# Substitutions in a minibinder against UPF0310 protein BN000_01237

The target was UPF0310 protein BN000_01237 from Bacillales.

Target sequence: MNKRYWIGIVSEEHVRLGEKGGFAQLCHGKCAPLKKMKEGDGLIYYSTKTKYPDGYPLQSFTAIGTVKTGDVYRYEMSPEFIPYRIDIEYQPCQNVKYSSIKPMLKFPKEYDNIGLVFRRGQFEIKQEDFITIATAMGVTFHGMGIQI

Starting binder: MTLKEIHKKVMKRFLKVYNETGSLRKAIKDAVKFTKEQVKDPLEKKLVERYLKKAFGNDEAIDSVKSPEEFLQTLRDMFDLVSKLAAFTRANQ

Modelled complex:
């Protein structure tokens, strides 16, 4: 089975909550983005801002992990907000600015306007780009089950 | 010579040319050429040349640099990234 690799677009504040709780929540809590991801898939978070909507620009990759079981479940945050979540095995990492590694990435040249892509909330990348970003973030691949 | 040592040499060379010419464009072009000359390890050279081609491969890209400080930061970012990627590649060979 071929693993897939995903970028999720989430403010840094929300990324840290997910890291602490061992989950991912994408696209304002929608189910469909999470259902695309399967056990063992890679996930990297990209954060345009430190907070939503009133934070500071960050433009950085902020977390990385792998999808645990791939089970998508609902979580009641309040009676009015019951978003979908998926459990992630996060790896210790360092934030890395997009501008610092962009020259070594393939996906930016695949789009006419990369800024619009980062507004999608989620998109797929190739393993080559995932490895480049993970390496820049200081992650060991042994813990993610990736073989070269 | 280590990438760390080369990085220091390139920073010094860049600032010297910038101070002598008053030209950011000339200083960047010289520093890019000097960097390629200094890096001898085949793997590191491949990675450096790939990065420099994407970041500074034409006059438009070079002219987009707003200050000497921006160039020095990009240079730091490149050497840090190349060090990590080279280490990764060696560990998987």
């Amino acid at each position: 089975m071929n693993k897939r690799y995903w970028i999720g677009i989430v403010s840094e504040e929300h990324v840290r909550l997910g890291e602490k709780g061992g989950f991912a929540q994408l696209c304002h809590g929608k189910c469909a983005p999470l259902k695309k991801m399967k056990e063992g898939d890679g996930l990297i978070y990209y954060s345009t801002k430190t907070k939503y909507p009133d934070g500071y620009p960050l433009q950085s990759f902020t977390a990385i992990g792998t999808v645990k079981t791939g089970d998508v479940y609902r979580y009641e945050m309040s009676p009015e907000f019951i978003p979908y979540r998926i459990d992630i095995e996060y790896q210790p990492c360092q934030n890395v600015k997009y501008s610092s590694i962009k020259p070594m990435l393939k996906f930016p040249k695949e789009y006419d306007n990369i800024g619009l892509v980062f507004r999608r909330g989620q998109f797929e990348i190739k393993q080559e780009d995932f490895i480049t970003i993970a390496t820049a973030m200081g992650v060991t691949f042994h813990g993610m089950g990736i073989q070269i | 010579m280590t990438l760390k040592e080369i990085h220091k040499k390139v920073m010094k060379r860049f600032l010297k040319v910038y101070n002598e010419t008053g030209s950011l464009r000339k200083a960047i072009k010289d520093a890019v050429k000097f960097t390629k000359e200094q890096v001898k390890d085949p793997l590191e050279k491949k990675l450096v040349e790939r990065y420099l081609k994407k970041a500074f491969g034409n006059d438009e890209a070079i002219d987009s640099v707003k200050s000497p400080e921006e160039f020095l930061q990009t240079l730091r970012d490149m050497f840090d990234l190349v060090s990590k990627l080279a280490a990764f590649t060696r560990a998987n060979q």

All structures and effects reported here were computed predictions, not measurements.

## 1. Y51→H/D77→A/L85→I

Each variant was built on and compared with the reference, the best design so far, initially the starting binder. Binder Y51 (helix 3) hydrogen-bonded to the backbone of target S100 and lay against target P103 and M104. On binder helix 5, D77 hydrogen-bonded to S100, while L85 touched target M104 and T135.

Computed binding went down sharply, and no reliable pose emerged. Alanine cannot make aspartate's side-chain hydrogen bond and histidine is shorter than tyrosine, so the hold on S100 may have suffered.

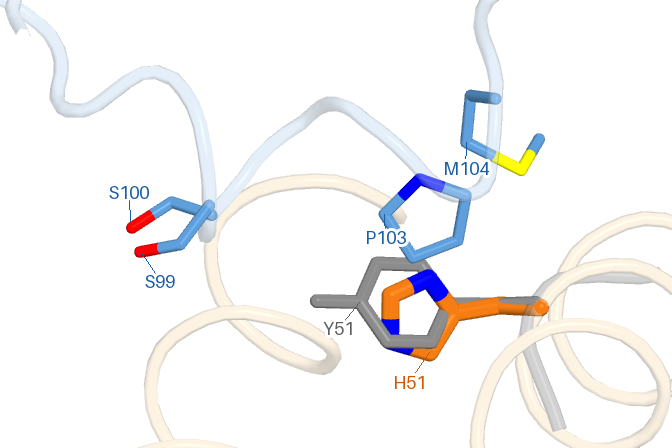
Y51→H overlaid on the reference pose near target S100, P103 and M104, with the old side chain gray, the new one orange and target residues blue. The close-ups each come from a single predicted structure, whose polar contacts are dashed; only those that persist from model to model count as bonds in the text.

## 2. R50→K/A55→V/L85→Y

On binder helix 3, R50 hydrogen-bonded to the target's M104 backbone and A55 grazed target P103. L85 sat against target M104 and T135.

The variant was predicted to be strongly deleterious. The binder shifted: Y85 met target A136 and G138 instead, V55 pressed on P103, and K50 touched M104 without the hydrogen bond. Binder K54 gained a salt bridge to target E128, but D77 lost its bond to target S100. The bulkier residues may have forced the move.

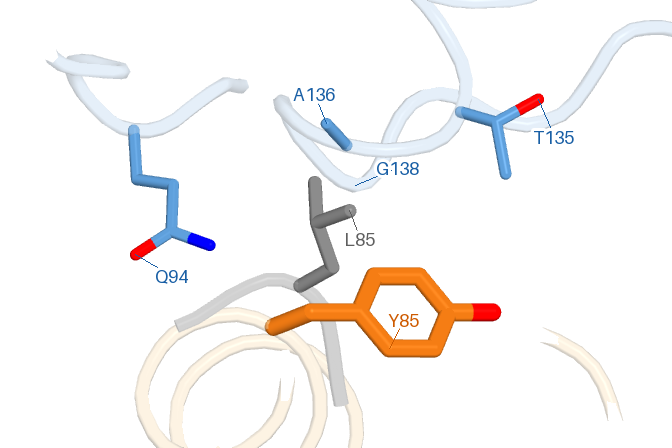
L85→Y near target T135, A136 and G138, with the old binder overlaid on the new pose.

## 3. L47→W/K84→D/L85→I

Binder L47 (helix 3) only brushed target M104, which L85 also touched. K84 (helix 5) hydrogen-bonded to the backbone of target A136.

Computed binding fell steeply, leaving the binder's placement uncertain. Aspartate cannot donate a hydrogen bond as lysine does, and tryptophan may have been too large, but neither was tested alone.

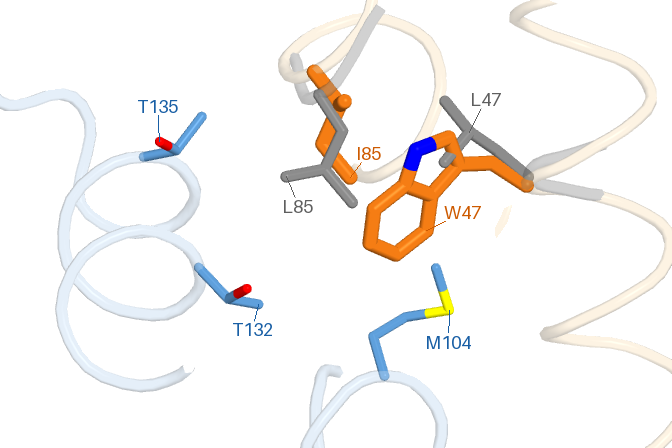
L85→I/L47→W overlaid on the reference pose beside target M104, T132 and T135.

## 4. D77→E/L85→V/F88→P

All three sites lay on binder helix 5. D77 bonded to target S100, L85 touched target M104 and T135, and F88 rested on target I131, F141 and I148.

The predicted effect was severely deleterious, with no dependable complex. Proline lacks the backbone NH a helix needs and may have distorted this one, while valine offered less nonpolar surface than leucine.

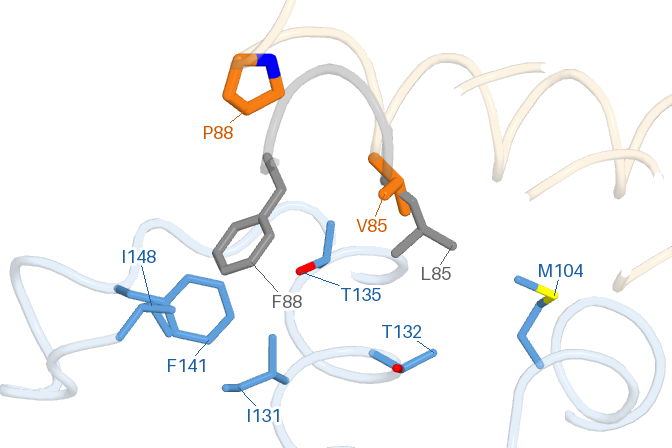
F88→P/L85→V overlaid on the reference pose near target M104, T135 and F141.

## 5. K84→Q/L85→F/F88→Y

These neighbors on binder helix 5 faced target A136 (K84), M104 and T135 (L85), and I131, F141 and I148 (F88).

Computed binding dropped far below the reference, and no pose could be trusted. A ring at 85 may have crowded the target helices, as was suspected of tyrosine in variant 2.

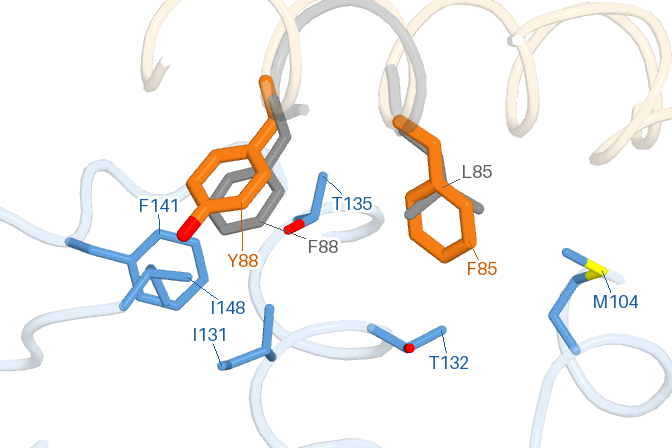
F88→Y/L85→F overlaid on the reference pose near target I131, T135 and F141.

## 6. L47→Q/R50→P/Y51→F

Along binder helix 3, L47 skimmed target M104, R50 bonded to its backbone, and Y51 bonded to the backbone of target S100.

This combination was predicted to be highly deleterious and gave no credible pose. Proline probably disturbed the helix, and phenylalanine lacked the hydroxyl that tyrosine uses for hydrogen bonding.

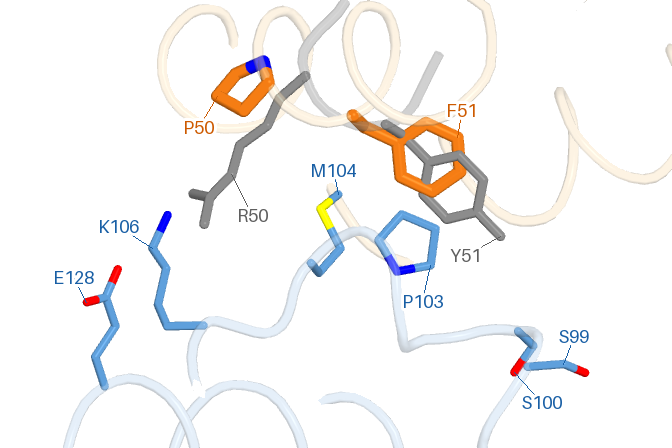
Y51→F/R50→P near target S100, P103 and M104.

## 7. A55→S/D77→T/L81→M

Binder A55 lightly touched target P103, and D77 bonded to target S100. L81 (helix 5) nestled among target I101, M104 and A136.

Computed binding went down heavily, and the complex was unresolved. Flexible methionine may have fitted that nonpolar patch less well than a branched side chain, though the cause remained unclear.

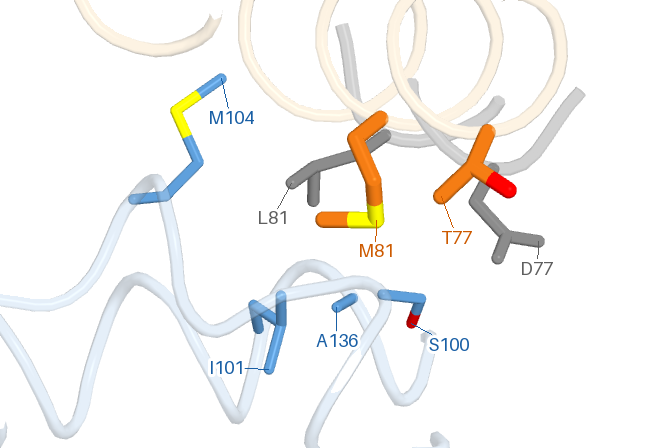
L81→M/D77→T near target S100, I101, M104 and A136.

## 8. Y51→F/L81→R/F88→Y

Binder Y51 bonded to the target's S100 backbone, L81 covered target I101, M104 and A136, and F88 met target I131, F141 and I148.

The prediction was strongly deleterious, without a reliable binding mode. Arginine put a charge where the target was nonpolar, a plausible cost on top of the missing hydroxyl at 51.

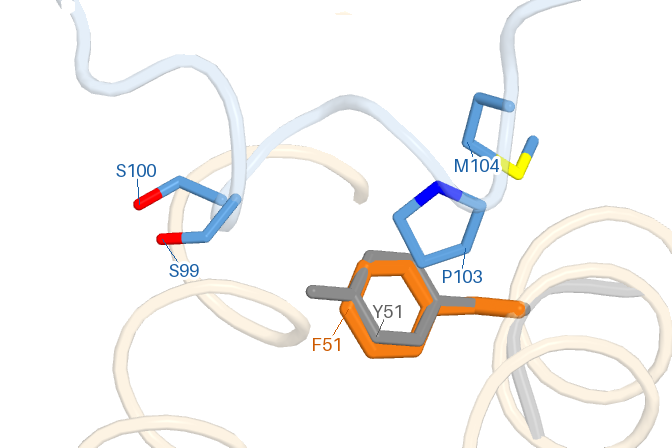
Y51→F overlaid on the reference pose beside target S100, P103 and M104.

## 9. K54→R/A55→L/D77→S

Binder K54 (helix 3) lay on target P103, near the like charge of target K109. A55 just reached P103, and D77 bonded to target S100.

Computed binding went down by a wide margin, and the pose was indeterminate. Leucine may have needed more room than P103 allowed, although the three substitutions could not be separated.

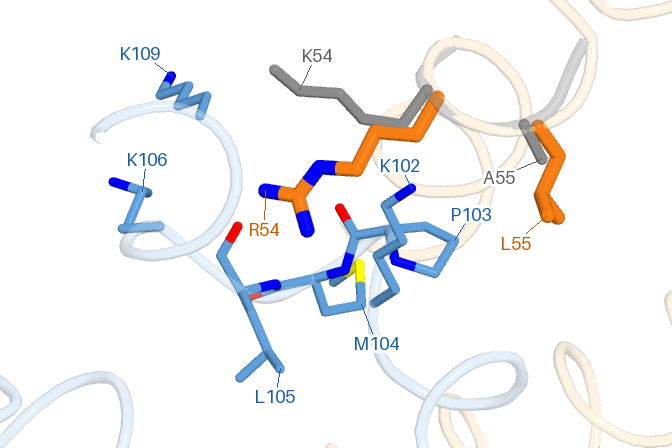
K54→R/A55→L overlaid on the reference pose near target P103, M104 and K109.

## 10. L47→I/R50→A/K54→E

Binder L47 grazed target M104. R50 bonded to the M104 backbone near target K106, and K54 touched target P103 near K109, so both faced positive charges.

The variant was predicted to be neutral, and the reference stayed. I47 still grazed M104, A50 touched it without a hydrogen bond, and E54 formed a salt bridge with K109. Better charge pairing may have offset the lost bond, or neither mattered much.

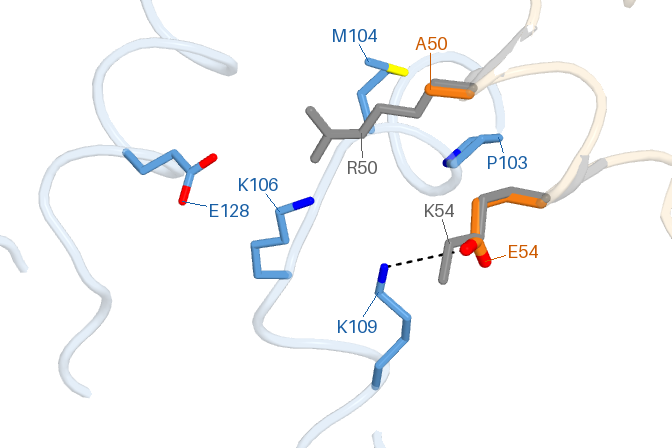
K54→E/R50→A near target M104, K106 and K109.

## 11. K54→Q/A55→V/L85→I

Binder K54 and, more faintly, A55 contacted target P103, while L85 contacted target M104 and T135.

A large fall in computed binding followed, with no settled pose. Valine and isoleucine branch close to the backbone and may have fitted poorly at 55 and 85. Both had already appeared in strongly deleterious variants.

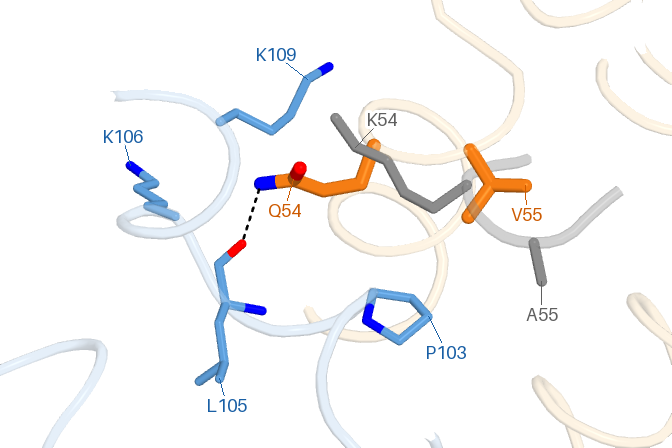
K54→Q/A55→V near target P103, K106 and K109.

## 12. G22→K/V48→I/F88→Q

Binder G22 (a loop) and V48 (helix 3) made no lasting target contact. F88 lay against target I131, F141 and I148.

Computed binding was essentially unchanged, so nothing was carried forward. K22 and I48 stayed clear of the target, and Q88 touched target T135 and F141. Position 88 apparently did not need an aromatic ring.

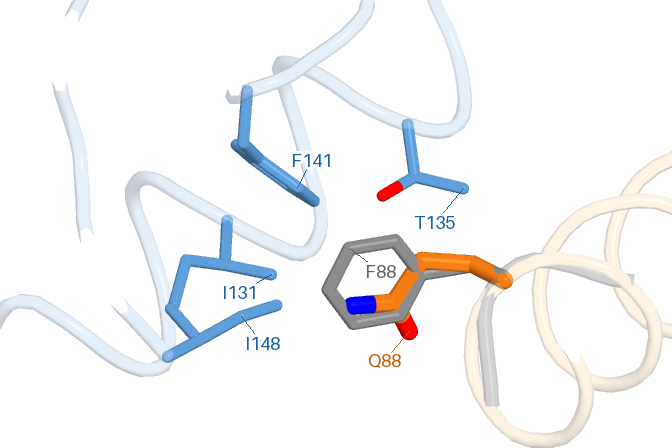
F88→Q among target I131, T135, F141 and I148.

## 13. Y51→K/K54→F/L85→Y

Binder Y51 bonded to target S100 and shared target P103 with K54. L85 touched target M104 and T135.

Together the substitutions were predicted to be very deleterious, and no trustworthy complex formed. Lysine probably could not replace tyrosine's flat ring against P103 and M104, and position 85 again carried extra bulk.

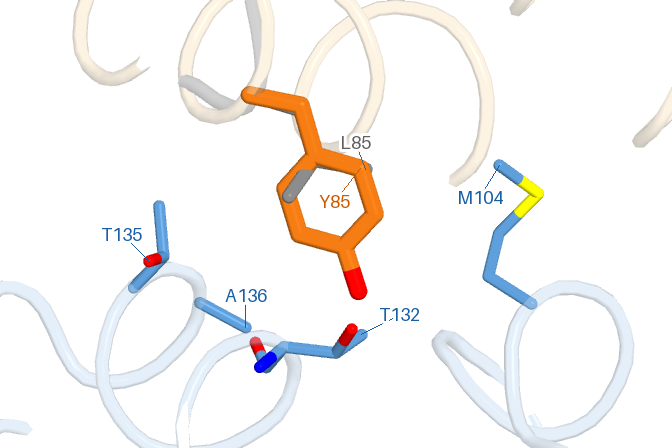
L85→Y overlaid on the reference pose beside target M104, T132, T135 and A136.

## 14. L47→Y/K54→F/L85→Y

Binder L47 had a glancing contact with target M104, K54 sat on target P103, and L85 met M104 and target T135.

Computed binding went far down, with the pose again undefined. Y51 was intact this time, which suggested that the shared K54→F/L85→Y pair was poorly tolerated, although Y47 could also have contributed.

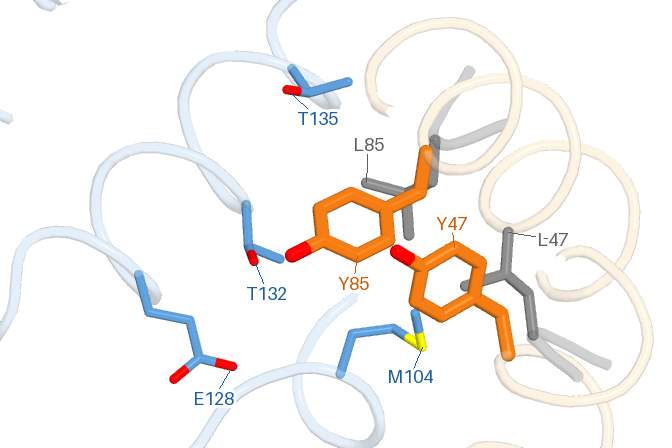
L85→Y/L47→Y near target M104, E128, T132 and T135.

## 15. L47→G/R50→Y/L81→Y

Binder L47, R50 and L81 all reached target M104: L47 marginally, R50 with a bond to its backbone, and L81 while also touching target I101 and A136.

The result was predicted to be strongly deleterious, and the binder found no consistent position. Tyrosine may have overfilled the space at 81, and glycine may have loosened helix 3.

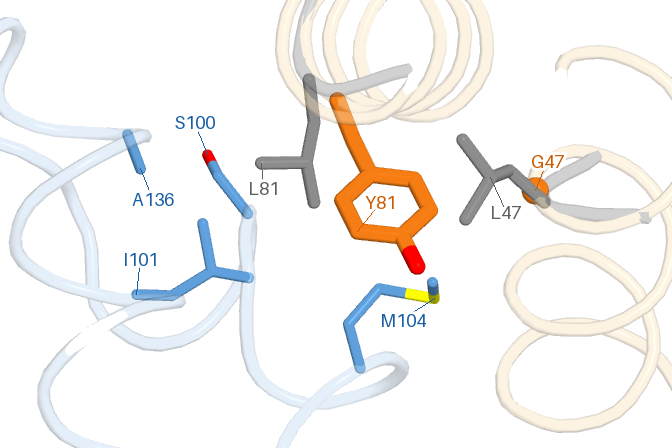
L81→Y/L47→G overlaid on the reference pose near target I101, M104 and A136.

## 16. M11→S/K54→R/D77→S

Binder M11 (helix 1) had no persistent target contact. K54 touched target P103 near K109, and D77 bonded to target S100.

Computed binding went up greatly, and this variant became the reference. In a shifted pose, R54 bonded to the target's M104 backbone, lay against K106 and formed a salt bridge with E128. S77 bonded to the S100 backbone, while S11 stayed off the interface. Binder Y51 left S100 and P103 to hydrogen-bond with target T132, and A55 settled onto P103.

Arginine's long, multi-donor side chain and the small serine probably suited this arrangement. Variant 9 had the same pair, so its leucine at 55 may have blocked the close approach, though a role for M11→S could not be excluded.

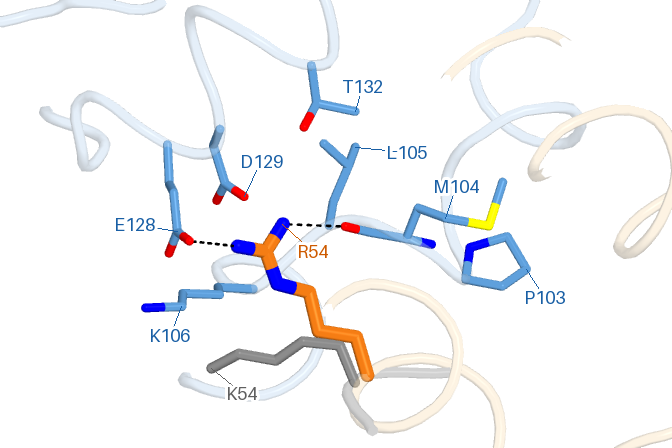
K54→R near target M104, K106 and E128, with the old binder overlaid on the new pose.

## 17. S11→E/E60→V/S77→D

Binder S11 and E60 (helix 4) lacked stable target contacts, and S77 bonded to the backbone of target S100.

The variant was predicted to be deleterious and was not kept. D77 bonded to S100 and the pose slid back: Y51 returned from target T132 to S100 and P103, and R54 lost its bond to target M104. Since E11 and V60 made no steady contact, aspartate was the likeliest cause, apparently favoring the earlier arrangement.

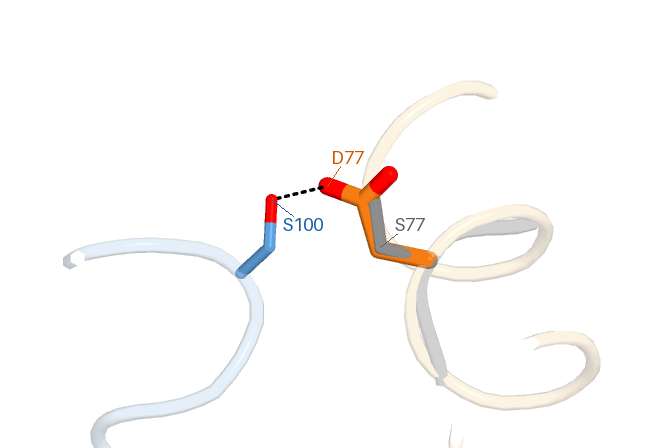
S77→D beside target S100, with the old binder overlaid on the new pose.

## 18. A61→L/L81→I/F88→E

Binder A61 (helix 4) had no regular target contact. In the reference pose, L81 touched target M104, T132, T135 and A136, and F88 touched target T135, V139, F141 and I148.

Predicted to be beneficial, this variant became the reference. L61 reached target K109, and I81 kept M104, T135 and A136. E88 lay against target T140 and F141 and hydrogen-bonded to the F141 and H142 backbone and the H142 side chain. A carboxylate suits such donors and may explain the gain, but no substitution was isolated.

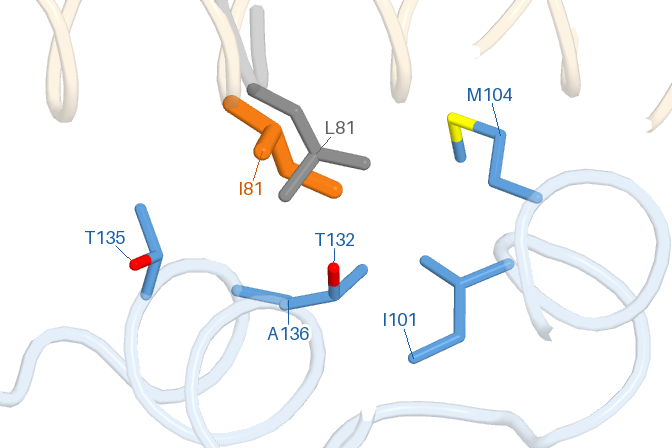
L81→I among target I101, M104, T132, T135 and A136.

## The final design

Variant 18 was the best overall, carrying M11→S/K54→R/A61→L/D77→S/L81→I/F88→E. Its interface was confidently modelled, and its computed binding was far above that of the starting binder.

Final binder: MTLKEIHKKVSKRFLKVYNETGSLRKAIKDAVKFTKEQVKDPLEKKLVERYLKRAFGNDELIDSVKSPEEFLQTLRSMFDIVSKLAAETRANQ

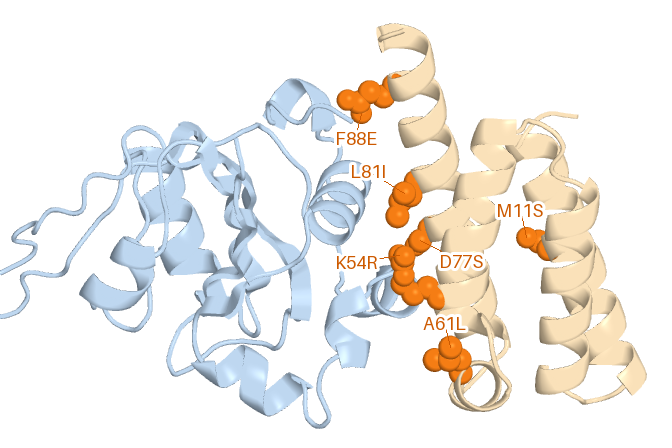
The final complex, with the target pale blue, the binder pale orange and side chains that differ from the start as orange spheres.

## What the predictions favored

Binder helices 3 and 5 carried the interface, gathered around target M104. On helix 3, the predictions favored tyrosine at 51 to cover M104 and bond to target T132. They favored arginine at 54 to bridge the target's M104 backbone and E128, combined with a small alanine at 55 against P103. R50 also paired with E128, though an earlier variant had tolerated alanine there.

On helix 5, they favored serine at 77 beside the target's S100 backbone, isoleucine or leucine at 81 against M104, T135 and A136, and leucine at 85 against T135 and F141. Position 88 accepted polar residues, with glutamate bonding to target F141 and H142 in the best design. Leucine at 61, on helix 4, added contact with target K109.

The predictions argued against proline in either main helix, larger residues at 55, and arginine or tyrosine at 81. Every variant that replaced Y51, A55, K84 or L85 was strongly deleterious in the models. All of those were triple substitutions judged against the starting design, so they warned against combinations more firmly than against any single residue.